# Editing a minibinder against an archaeal NusA-like factor

The target is the NusA-like transcription termination signal-binding factor from Candidatus Aenigmatarchaeota archaeon.

Target sequence: MSVRDFDSNTINTMNLFEKHTHVSPRDCVLNENVYFVVEEGKAGLAIGKGGANIKKLQNLLKKRVRVFEHNANVVEFVKNMIPEAERVEANGTRVTVVIQQQDRGRVIGKGGENVKMIREILRRNSNVEELEVK

Starting binder: MNPEEEELIEGIKGLMARQTKRISEADKTDPVERRFLIRKTKRYIKVIEKIIEESENEKVRELAKKTREGLLKLLEKLES

All structures and binding effects here were computed, and none was measured experimentally.

## 1. Gly11Phe + Glu33Asp + Arg35His

Binder Gly11 grazed target Ile11, Asn12 and Asn15, Glu33 formed a salt bridge with target Arg26, and Arg35 hydrogen-bonded to the target's Ser126 backbone. The modelled interface deteriorated sharply. No reliable pose emerged; perhaps phenylalanine crowded a tight spot, or the shorter polar side chains fell short.

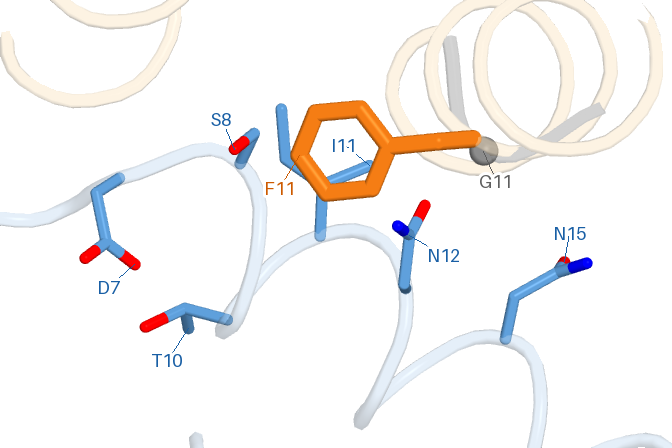
Gly11Phe overlaid on the earlier pose near target Ile11, Asn12 and Asn15, with the old side chain gray, the new orange and the target blue. Only one of the repeated predictions is pictured each time, with dashes for its possible hydrogen bonds; the text counts only contacts that most of the models share.

## 2. Arg18Tyr + Val32His + Arg39Leu

Arg18 paired with target Glu18, hydrogen-bonded to Asn15 and lay against Met14 and Pro25. Val32 touched target Ser126, and Arg39 sat near like-charged target Arg123. Predicted affinity decreased greatly. The binder could not be placed reliably, possibly because tyrosine cannot replace a salt bridge.

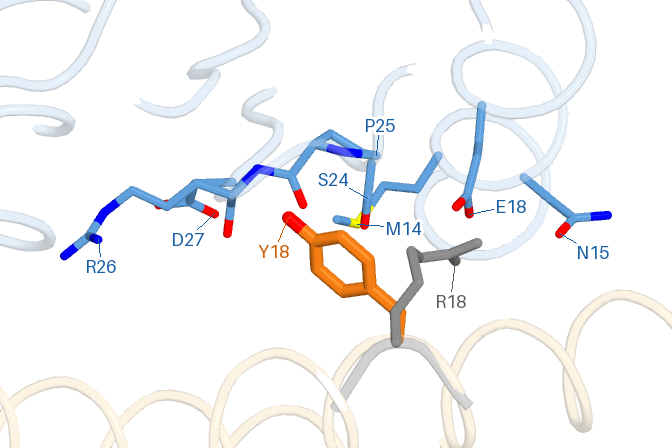
Arg18Tyr overlaid on the earlier pose near target Asn15, Glu18 and Pro25.

## 3. Glu10Arg + Arg22Lys + Val32Ser

Glu10 brushed target Asn15, Arg22 engaged target Pro25, Arg26 and Glu39, and Val32 rested on target Ser126. This candidate was far inferior by the score. Lys22 kept the Glu39 salt bridge but lost the backbone hydrogen bond to Pro25. Ser32 hardly reached its partner, and binder Lys40 lost its pairing with target Asp27. Several small losses may have added up.

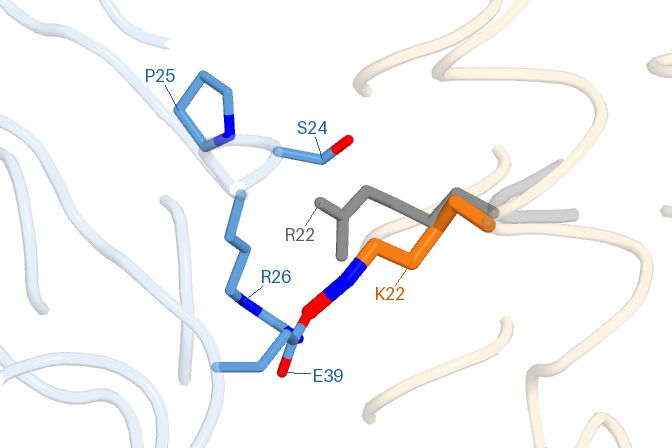
Arg22Lys beside target Pro25, Arg26 and Glu39.

## 4. Arg39Ala + Lys40Phe + Arg43His

Arg39 neighboured target Arg123, Lys40 bonded to the target's Arg26 backbone and Asp27, and Arg43 leaned on target Phe6 and Arg124. The edits were predicted to be very harmful. No dependable pose remained, suggesting that these long side chains contributed more than any charge repulsion cost.

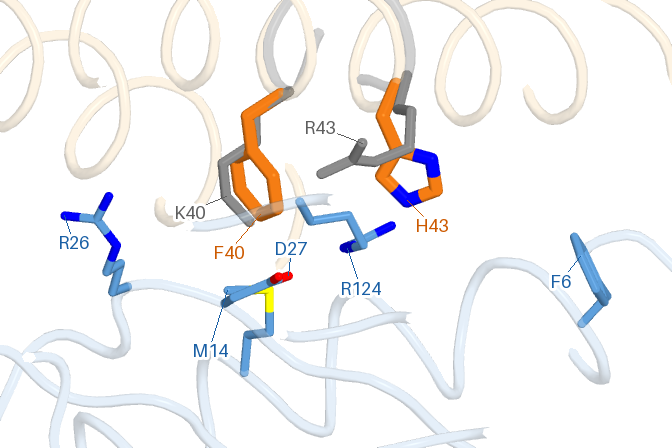
Lys40Phe + Arg43His near target Phe6, Asp27 and Arg124.

## 5. Ile12Lys + Val32Ile

Ile12 skimmed target Ile11, while Val32 contacted target Ser126. The pair was expected to hurt badly, and the pose became uncertain. Such light contacts do not explain this, though lysine might have disturbed the binder's own hydrophobic packing.

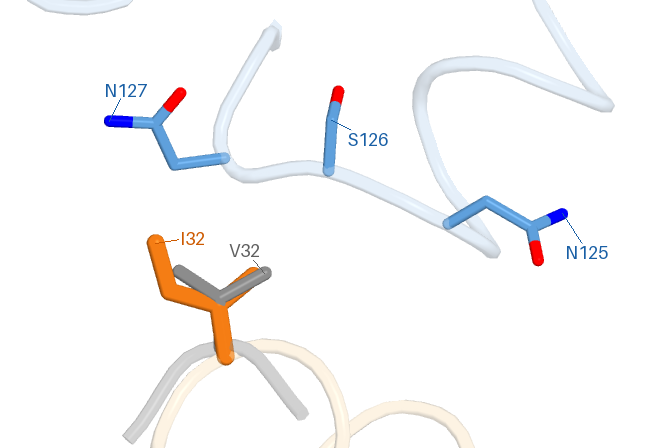
Val32Ile overlaid on the earlier pose near target Ser126.

## 6. Leu8Thr + Arg22Asn + Val32His

Leu8 grazed target Ser8 and Asn12, Arg22 paired with target Glu39, and Val32 met target Ser126. Predicted affinity decreased steeply. Without a trustworthy pose the cause was unclear, although every candidate that had replaced Val32 fared poorly.

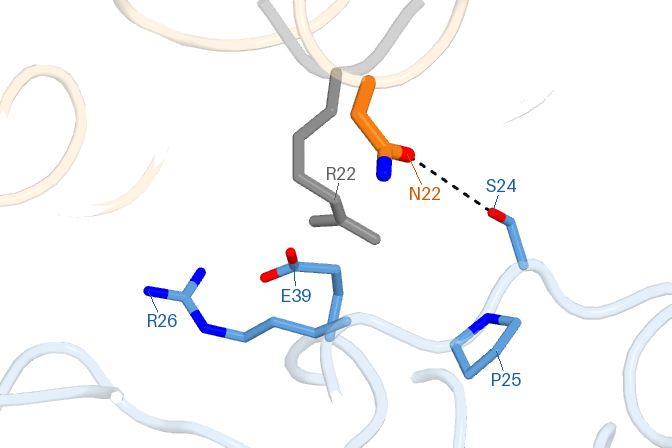
Arg22Asn near target Arg26 and Glu39.

## 7. Arg18Lys + Arg22Tyr

These binder arginines formed salt bridges with target Glu18 and Glu39, respectively, and both touched Pro25. The modelled interface deteriorated. Lys18 still paired with Glu18 and now touched target Ser24, but lost arginine's other contacts, while Tyr22 found no stable partner. Retaining charge at position 18 may have limited the damage.

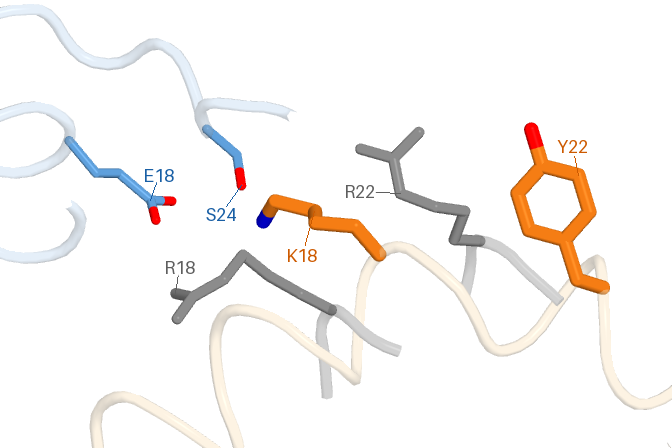
Arg18Lys + Arg22Tyr near target Glu18 and Ser24, with the old binder overlaid on the new pose.

## 8. Gly14Asn + Tyr44Phe + Lys66Glu

Gly14 brushed target Asn15, Tyr44 lay on target Phe6, and Lys66 had no lasting target contact. Predicted affinity increased greatly, making this the running best. Asn14 packed against and hydrogen-bonded to target Asn15, which binder Arg18 released along with Met14 and Pro25. Phe44 settled on target Met14, and Glu66 made no steady contact. An amide partner for Asn15 and a nonpolar ring for Met14 plausibly helped, though neither was tested alone.

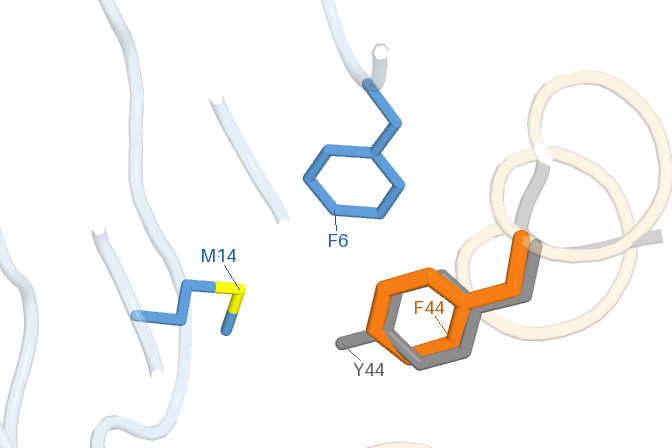
Tyr44Phe beside target Phe6 and Met14.

## 9. Leu8Pro + Lys40Trp

Leu8 lightly touched target Ser8 and Asn12, and Lys40 hydrogen-bonded to the target's Arg26 backbone. Against the new running best, the candidate was far inferior by the score. Trp40 traded that bond for packing on target Met14 and Asp27, and Pro8 lost contact. Proline, which lacks a backbone NH, probably also strained the first helix.

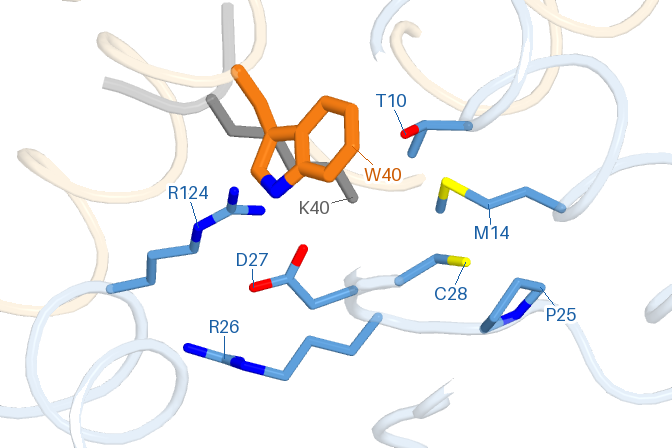
Lys40Trp among target Met14, Arg26 and Asp27.

## 10. Glu7Asp + Lys40Met + Phe44Leu

Glu7 skimmed target Asn12, Lys40 held the target's Arg26 backbone, and Phe44 covered target Met14. These edits were predicted to be harmful. Asp7 changed little, Met40 touched target Asp27 without replacing the hydrogen bond, and Leu44 lost contact. Lysine's amine and phenylalanine's reach both seemed to be missed.

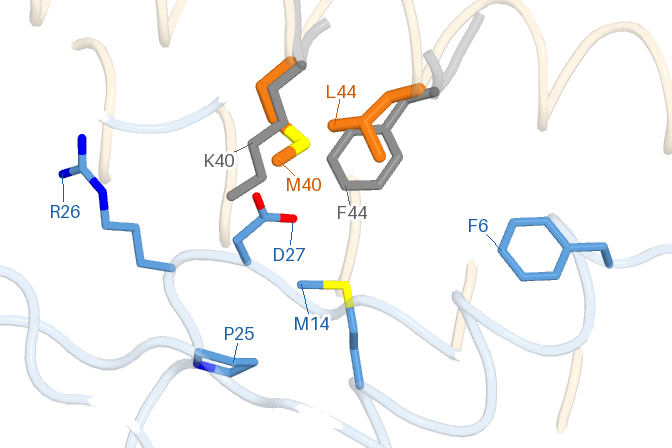
Lys40Met + Phe44Leu near target Met14, Arg26 and Asp27.

## 11. Gly11Ala + Ala17Lys

Gly11 grazed target Ile11 and Asn15, while Ala17 had no steady partner. The modelled interface improved, and both edits were carried forward. Ala11 nestled against target Ile11, Asn12 and Asn15, binder Phe44 gained contact with target Ile11, and Lys17 stayed unengaged. A helix-friendly methyl group likely filled a space too small for phenylalanine.

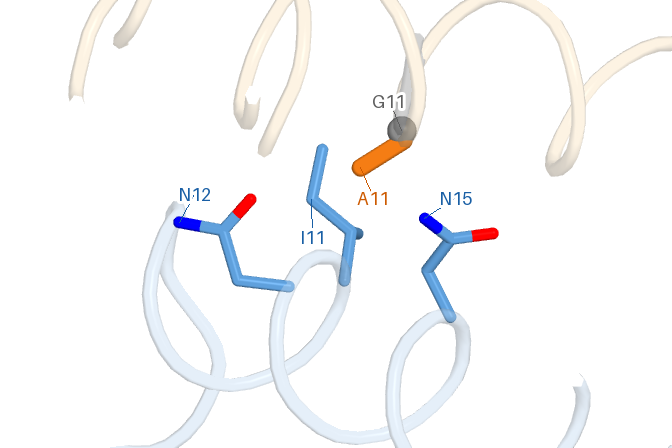
Gly11Ala against target Ile11, Asn12 and Asn15.

## 12. Glu7Met + Glu10Asp + Val47Ala

Glu7 brushed target Asn12, Glu10 by now bonded to target Asn15 and Lys19, and Val47 touched target Asp7 and Ile11. The combination was expected to help and became the running best. Met7 packed on Asn12, Asp10 kept both polar links, and Ala47 sat against target Phe6 and Asp7. The smaller side chain may have let the second helix settle closer, but the credit cannot be divided.

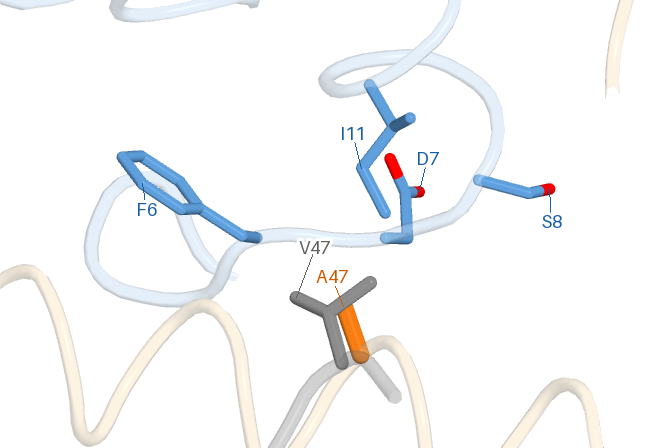
Val47Ala beside target Phe6, Asp7 and Ile11.

## 13. Leu15Glu + Arg18Tyr + Phe44Val

Leu15 lay on target Ile11, Arg18 paired with target Glu18, and Phe44 spanned target Phe6, Ile11 and Met14. Predicted affinity decreased sharply. Glu15 only grazed Met14, Val44 lost contact, and Tyr18 exchanged the salt bridge for a hydrogen bond to the target's Pro25 backbone. Stripping the hydrophobic patch of its cover was probably costly.

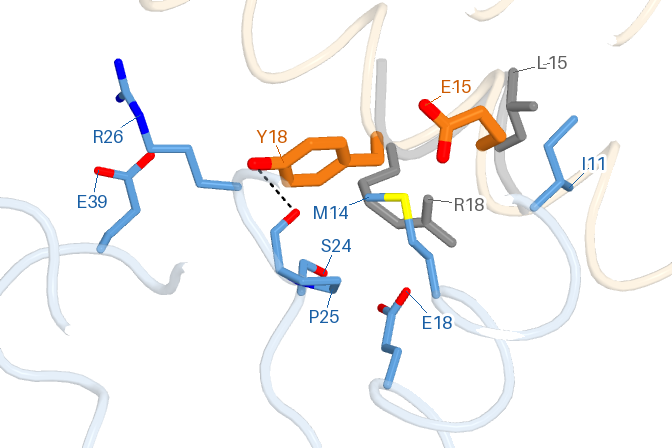
Arg18Tyr + Leu15Glu near target Ile11, Met14, Glu18 and Pro25.

## 14. Asp10Gly + Arg43Gln

Asp10 linked to target Asn15 and Lys19. Arg43 hydrogen-bonded to the target's Arg4 backbone and packed on Phe6 and Arg124. The modelled interface deteriorated severely. Gly10 lost both links, Gln43 scarcely reached Arg124, and binder Lys40 swapped its backbone bond for target Asp27. Both replacements were apparently too short, and glycine may have loosened the helix.

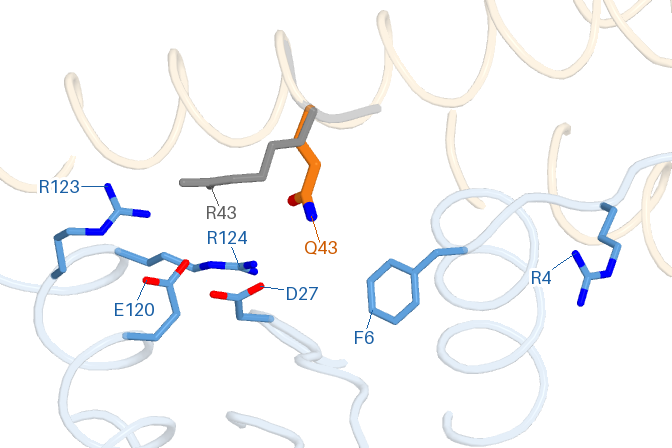
Arg43Gln near target Arg4, Phe6 and Arg124.

## 15. Arg22Ser + Arg43Lys

Arg22 paired with target Glu39 beside like-charged Arg26, while Arg43 contacted target Arg4, Phe6 and Arg124. The pair was predicted to be harmless but no real gain, so the running best stood. Ser22 lost contact, and Lys43 kept the Phe6 packing without the backbone bond. Losing attraction and repulsion together at position 22 may have balanced out.

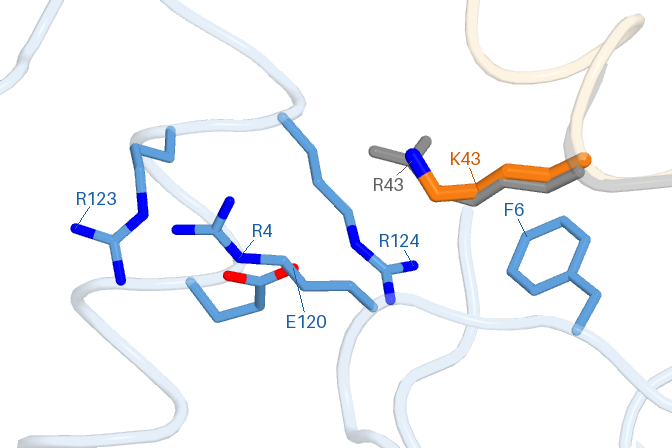
Arg43Lys near target Arg4, Phe6 and Arg124.

## 16. Glu33Asp + Arg43Tyr + Ala47Pro

Glu33 paired with target Arg26, Arg43 touched target Arg4, Phe6 and Arg124, and Ala47 met target Phe6 and Asp7. The edits were expected to hurt greatly. Asp33 lost its salt bridge, Tyr43 kept the packing but not the hydrogen bond, and Pro47 shifted toward target Ile11. Binder Phe44 left target Phe6 and Ile11, perhaps because proline distorted the helix.

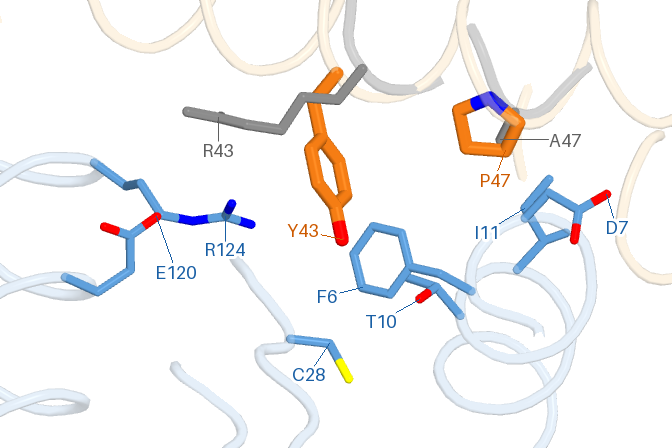
Arg43Tyr + Ala47Pro near target Phe6, Asp7, Ile11 and Arg124.

## What this target wants

Candidate 12, which included the edits of candidates 8 and 11, was the best overall and far superior to the start by the score.

Final binder: MNPEEEMLIDAIKNLMKRQTKRISEADKTDPVERRFLIRKTKRFIKAIEKIIEESENEKVRELAKETREGLLKLLEKLES

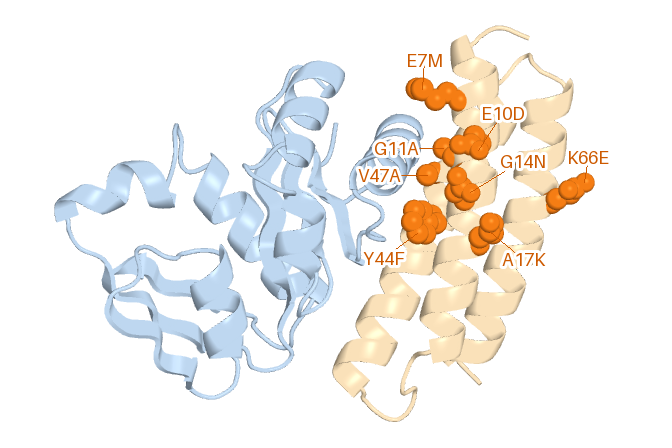
The final complex, with the target pale blue, the binder pale orange and the changed side chains as orange spheres.

The predictions favor nonpolar cover for target Phe6, Ile11 and Met14, supplied by binder Phe44 and Leu15, with small alanines at binder positions 11 and 47 and Met7 against target Asn12.

Around that patch, they favor an acid at binder position 10 for target Asn15 and Lys19, Asn14 for target Asn15, Arg18 for target Glu18, and Glu33 and Lys40 for target Arg26. Binder position 43 suited a long arginine or lysine over target Phe6, whereas Arg22 looked dispensable. Binder Val32 and Arg35 seem best kept beside target Ser126.

Most of these preferences are inferred from combined edits. With that caveat, the predictions argue against helical prolines, bulk at binder position 11, charge at 12 or 15, smaller side chains at 44, and neutral replacements at 18, 40 or 43.